Q: The target is a DUF4830 domain-containing protein from Bacillales, possibly one domain of it: MRSKGIYFISLILLLVACSAQENEQHNKYLSEYGWHAKKLLAKETFVLKMPEELLVNYEANALFFFREYEGEEVTQFLYLLKERDTERERLKAVIYECNGEIIGGHGILPNWIPGIFRLEDKERLQEDKKI

The starting minibinder is: MERKFIFKFEFQRGNLIMHFFLIIKVPGDDPEAALKEALAKAEKRARELLREFFGEDDDDARLRLEAAAEDENGRRVQ

In silico complex, binder last:
């Protein structure tokens, strides 16, 4: 009887710890490039099967990590960022995971076309006055 | 003369969201007519890509045009 209660409490704590660890990993990843998550907007797992034209789109924006993971199961995390553009709209970031490991990510500028950028590009965006 | 348009699209199915853009070049002396032609081509191509990405007609998959601009790095929100 007591052991079943202990296992139930331990399972709840484990689930909370896993969620906190996931948030911490993404916050750490984003902060390495100077970005700060405000909240998770969406999470989805899918098999990565990108049409060639989409892959070329992302590669034209220096995002090259997708091809290595073609056919793999990946999870997309969409974040609202604390940072804002020059129009005071918050930016977004996307993080992709495969087998629980971050494989790459990018940012989204809402007021620019194409508005897809490398997370490493914060200084360039500031110099170009896009943020 | 040849005009160059860039269109920003969003694919969405459930919580999966993908952004991409298409560059469409059309001949045109009339900017409004050229934009109409370019948009029609862009939407047709974007729907083809939607079908490729999700396979067959997926009734839960949606395509949205987010913005259009003339020039590659135009600042425009539709």
């Amino acid at each position: 009887m007591r052991s079943k209660g202990i296992y139930f409490i331990s399972l709840i704590l484990l689930l909370v710890a896993c969620s906190a660890q996931e948030n911490e990993q993404h916050n750490k990843y984003l902060s390495e490039y100077g970005w700060h998550a405000k909240k998770l907007l969406a999470k989805e797992t899918f098999v990565l099967k990108m049409p060639e034209e989409l892959l070329v789109n992302y590669e034209a924006n220096a995002l090259f990590f997708f091809r290595e993971y073609e056919g793999e199961e990946v999870t997309q995390f969409l974040y609202l960022l604390k940072e804002r553009d020059t129009e005071r709209e918050r930016l977004k970031a996307v993080i992709y995971e495969c087998n629980g490991e971050i494989i790459g990510g990018h940012g989204i500028l809402p007021n620019w076309i194409p508005g897809i950028f490398r997370l490493e590009d914060k200084e360039r965006l500031q110099e170009d006055k896009k943020i | 003369m040849e005009r160059k348009f860039i269109f920003k699209f969003e694919f969405q199915r459930g919580n999966l969201i993908m952004h991409f853009f298409l560059i469409i070049k059309v001949p045109g002396d009339d900017p409004e007519a050229a934009l109409k032609e370019a948009l029609a081509k862009a939407e047709k191509r974007a729907r083809e890509l939607l079908r490729e990405f999700f396979g067959e007609d997926d009734d839960d998959a949606r395509l949205r045009l987010e913005a259009a601009a003339e020039d590659e790095n135009g600042r425009r929100v539709q």

A: Every structure and effect here is a computed prediction, and none has been confirmed by experiment.

Q: The first round makes the binder swaps R45D/L49I. What happens?

A: In the binder's first helix, R45 forms a salt bridge with target E53, and L49 rests against target E53 and L54. Predicted affinity is about unchanged, so neither swap is kept. D45 has no lasting contact, while I49 meets target P51 and E53. The salt bridge appears dispensable.

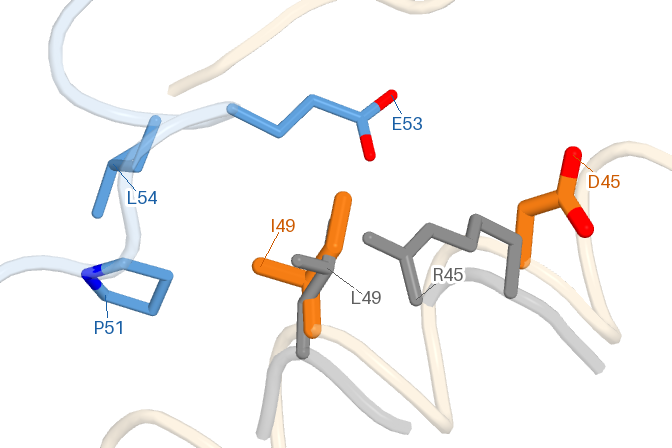
R45D/L49I near target P51, E53 and L54, with old side chains in gray, new ones in orange and target residues in blue. Dashes in these pictures mark polar contacts in a single prediction; the discussion ignores those that don't recur across predictions.

Q: What about I6L/V77L?

A: Binder I6, in the first strand, lies against target I113, while V77, in a loop, has no stable partner. The variant is level with the start in silico and is set aside. L6 keeps the contact and L77 adds none, so these similar hydrophobic residues seem interchangeable here.

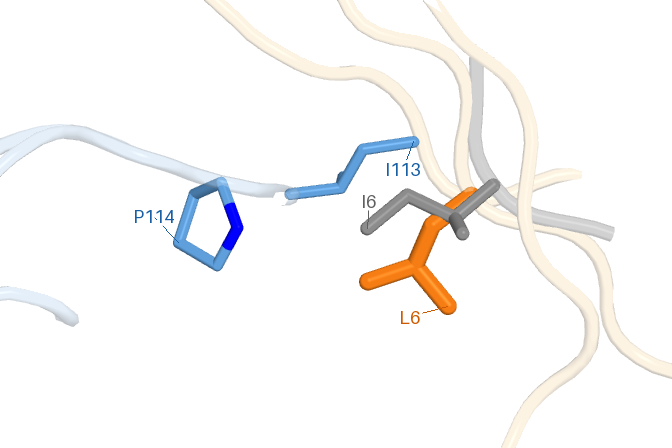
I6L beside target I113 and P114.

Q: How does L16N/R75S fare?

A: Binder L16, in the second strand, nestles against target E44, F46 and Q76, and loop residue R75 leans on target W112. The pair is expected to reduce affinity sharply and is dropped. No reliable binding arrangement emerges. Small polar side chains may cover the two aromatic rings poorly, but either swap could be responsible.

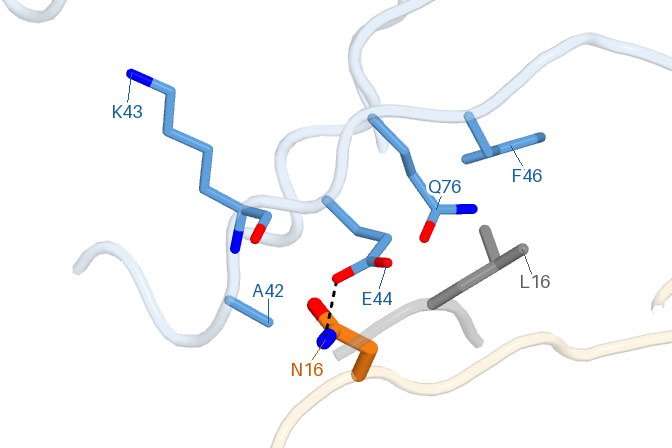
L16N near target E44, F46 and Q76.

Q: And F53Y/G74N?

A: Binder F53, in the first helix, contacts target K49, M50 and P51, while loop residue G74 grazes target W112 and I113. This variant underperforms in silico, so the start remains the working design. Y53 additionally reaches target F46 and L54, and N74 only brushes target I113. A bulkier, hydroxyl-bearing ring may suit this largely nonpolar patch poorly, though the swaps are not separated.

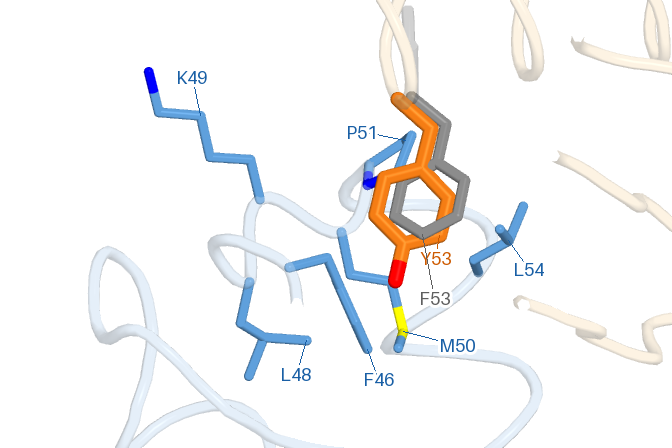
F53Y among target F46, K49, M50, P51 and L54.

Q: What does G74N do when paired differently, as G74N/R76K?

A: Binder G74 has only those faint contacts, and R76, in the same loop, skims target N111 and I113. Together the swaps are expected to enhance affinity, and both enter the working design. N74 and K76 form backbone-to-backbone hydrogen bonds with target I113 and N111, respectively. The two loops probably fit together better, although neither swap can claim the gain alone.

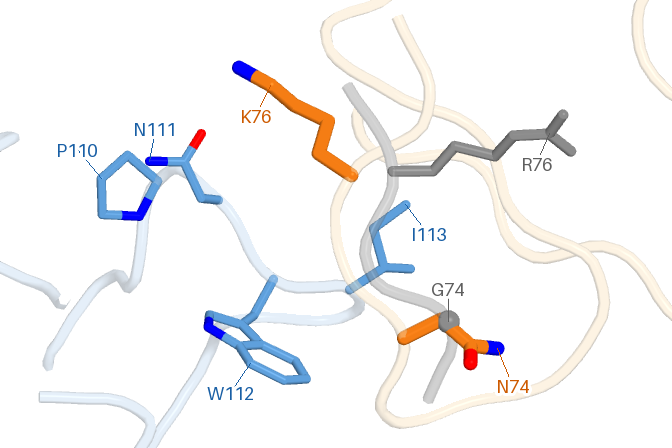
G74N/R76K alongside target N111, W112 and I113.

Q: What comes of F53M on its own?

A: Binder F53 now spreads across target F46, L48, K49, M50 and P51. The swap outperforms the working design by a wide margin in silico and is carried forward. M53 touches just target M50 and P51, while binder M18 regains target M50 and Y58. Flexible methionine plausibly fits where a rigid ring crowds its neighbors, which would also account for the tyrosine result.

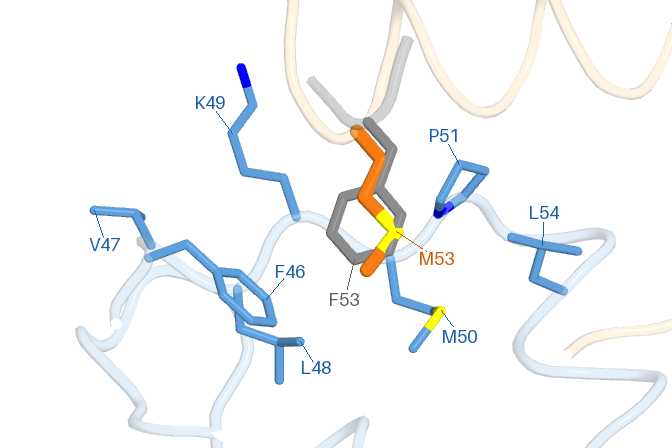
F53M near target F46, M50 and P51.

Q: Where does F21L/R75W lead?

A: Binder F21, in the second strand, contacts target N57, P114 and I116, with a backbone hydrogen bond to N57. Binder R75 now pairs its backbone with that of target I113. Affinity is expected to fall, and both swaps are discarded. L21 keeps its hydrogen bond but no longer packs against target N57, and W75 has no steady partner. Either loss could contribute.

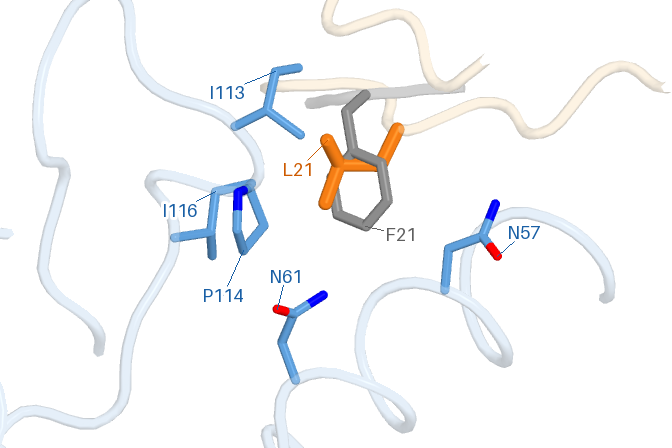
F21L near target N57, P114 and I116.

Q: How about L16M/K76R?

A: Binder L16 sits against target E44 and F46. In this prediction, binder K76 lies by target W112 and forms a salt bridge with target E87. The variant underperforms badly in silico and is not kept. Both new residues retain these contacts, and R76 adds a hydrogen bond to target T86. However, binder I17 loses target A42 and L78, and binder M53 loses target M50, suggesting a poorer fit elsewhere.

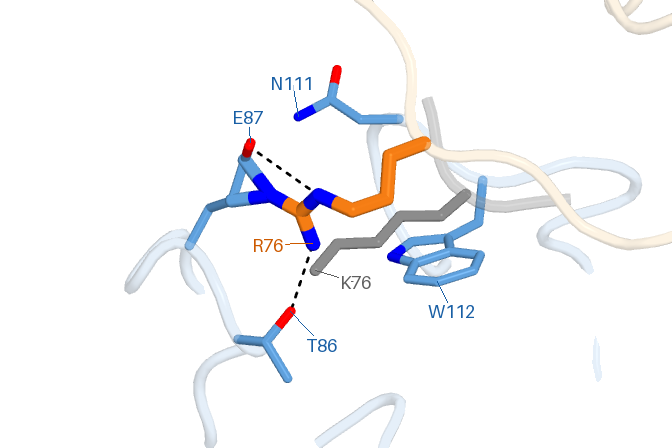
K76R near target T86, E87 and W112.

Q: What is the result of F21V/A68L?

A: Binder F21 bridges target N57, P114 and I116, while A68, in the third strand, hardly reaches target I113. A large reduction in affinity is expected, so the working design stands. V21 keeps the backbone bond and touches target I113 and P114, but loses packing with target N57 and I116. L68 gains nothing. Valine may be too short to span the site, though strain from L68 is also possible.

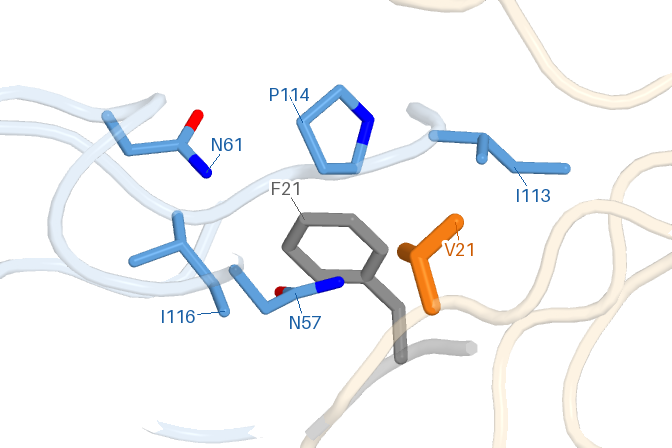
F21V near target N57, I113, P114 and I116.

Q: What happens with K8R/M53F?

A: Binder K8, in the first strand, donates hydrogen bonds to the backbone of target L109, P110 and W112. Binder M53 rests on target M50 and P51. The pair strongly underperforms in silico and is dropped. R8 adds a bond to target P114, and F53 spreads onto target F46 and K49, displacing the contact between binder F54 and target F46. Given the earlier single swap, the returning ring is the likelier cause.

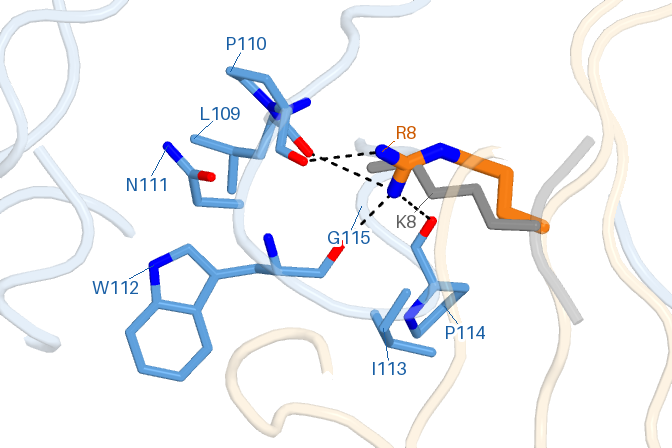
K8R beside target L109, P110, W112 and P114.

Q: And F21L/R45Y?

A: Binder F21 has the same partners as before, and R45 holds its salt bridge to target E53. No appreciable change in affinity is expected, and neither swap is adopted. L21 keeps target N57 and P114 but loses I116, while Y45 packs against and hydrogen-bonds to target E53. Leucine can apparently serve at binder position 21, which casts suspicion on R75W in the earlier pairing, unless Y45 compensates here.

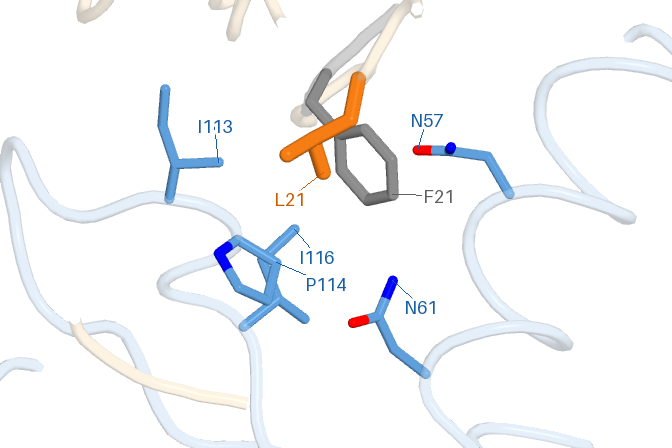
F21L beside target N57, P114 and I116.

Q: What does E10Q do?

A: Binder E10, in the first strand, makes only glancing contact with target K92. The swap ties with the working design in silico and is left out. Q10 is equally distant, so the negative charge seems to contribute little in this arrangement.

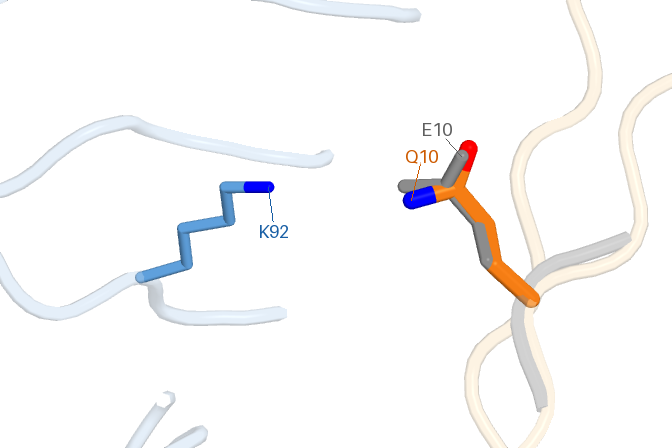
E10Q near target K92.

Q: How does K8R/D59P turn out?

A: Binder K8 bonds to the backbone of target L109, P110 and W112, while loop residue D59 has no persistent target contact. This combination is expected to enhance affinity and becomes the working design. R8 bonds to the backbone of target P110, W112 and P114 and lies against target I116. Binder R75 also gains a salt bridge to target E87. Arginine's broad tip may suit this run of carbonyls, while P59, still away from the target, could stiffen its loop. Their shares cannot be separated.

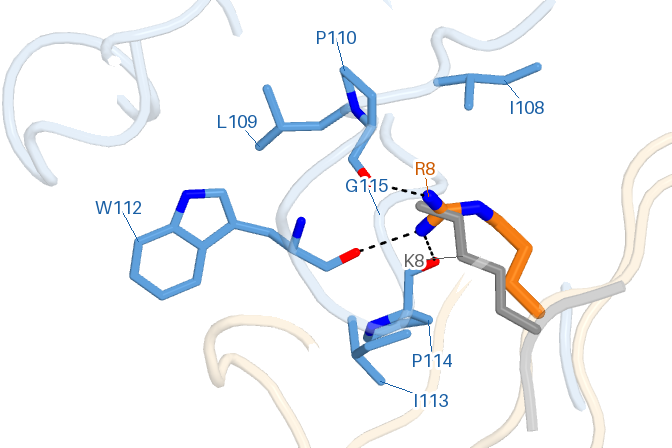
K8R beside target P110, W112 and P114.

Q: What about E72G/N73D in the binder's loop?

A: Binder E72 just skims target I113, and N73 shares a backbone hydrogen bond with it. Expected affinity stays much the same, so the swaps are passed over. G72 remains marginal and D73 loses the bond, but binder K76 picks up target I113, perhaps offsetting the loss.

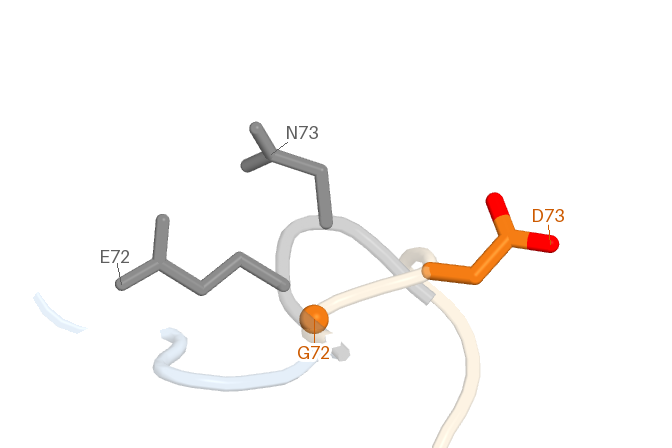
E72G/N73D, with the old binder overlaid on the new pose and no target residue near enough to draw.

Q: What follows from A67P/D71E?

A: Binder A67, in the third strand, sits against target I113, which loop residue D71 scarcely touches. The variant underperforms in silico and is discarded. P67 only brushes that residue, and E71 has no stable contact. Binder N74 loses its backbone bond, R75 its salt bridge and K76 a hydrogen bond to target N111. Proline may distort the strand and shift the following loop, though D71E could contribute.

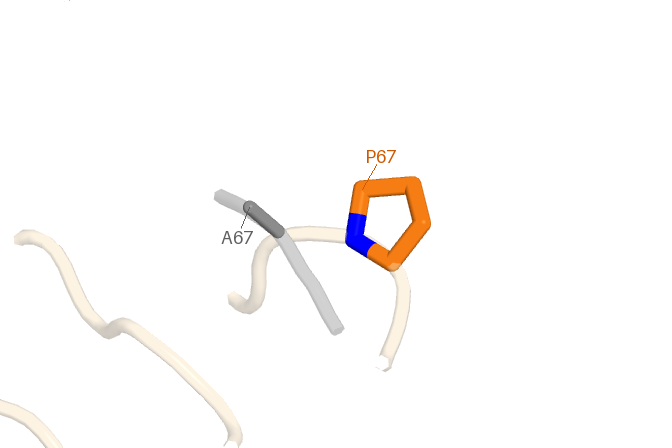
A67P, with the old binder overlaid on the new pose and no target residue within drawing range.

Q: And E10P/E66D?

A: Binder E10 now forms a salt bridge with target K92, which E66, in the third strand, barely reaches. The swaps are expected to reduce affinity greatly and are not kept. Neither new residue holds a contact, and binder R8, H19 and F21 lose target I116, L78 and N61, respectively. Since glutamine was tolerated at position 10 earlier, disruption of the sheet seems likelier than lost charge. Proline lacks a backbone NH, and aspartate also favors strands poorly.

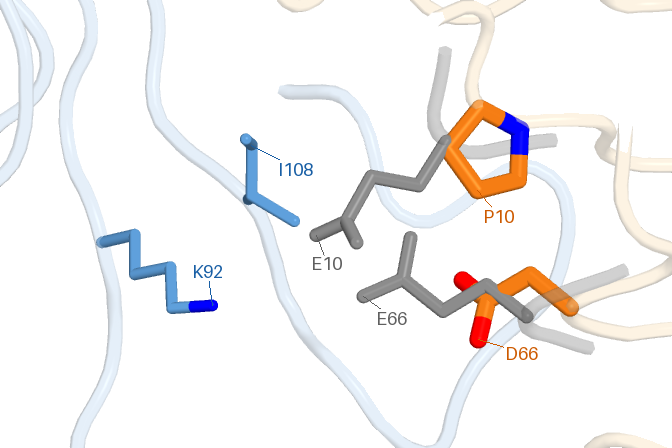
E10P/E66D near target K92 and I108.

Q: Which design is best overall?

A: The one carrying K8R/F53M/D59P/G74N/R76K, which far outperforms the start in silico and has a confidently predicted interface: MERKFIFRFEFQRGNLIMHFFLIIKVPGDDPEAALKEALAKAEKRARELLREMFGEDDPDARLRLEAAAEDENNRKVQ

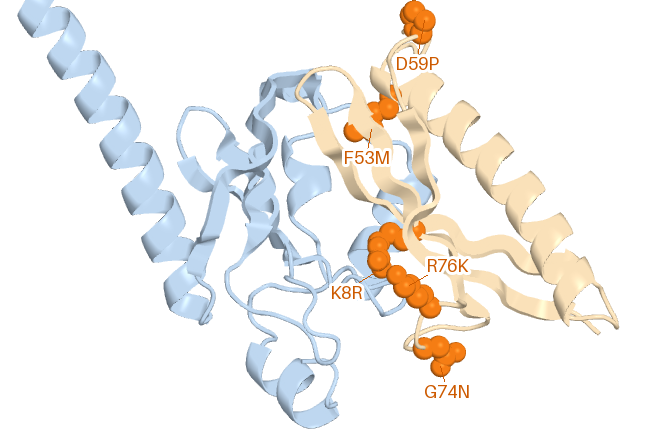
The final complex, with the target in pale blue, the binder in pale orange and changed side chains as orange spheres.

Q: What does this target want from a binder?

A: The predictions favor a second strand whose I17, H19 and F21 make backbone bonds to target Q76, Y58 and N57. Binder position 16 does best with leucine against target F46, and position 21 with phenylalanine or possibly leucine. The clearest preference is for flexible methionine at binder position 53, against target M50 and P51.

Along the target's loop from P110 to I116, they favor a long hydrogen-bond donor such as arginine at binder position 8, with nonpolar residues at 6 and 67 against target I113. The binder loop carrying N74, R75 and K76 adds backbone bonds and a salt bridge to target E87. The charges at binder positions 10 and 45 look less important.

The predictions argue against aromatic rings at binder position 53. With less certainty, because the swaps came in pairs, they also disfavor prolines in the strands, valine at 21, arginine at 76 and replacing binder L16 or R75. Extra contacts alone do not imply better predicted affinity.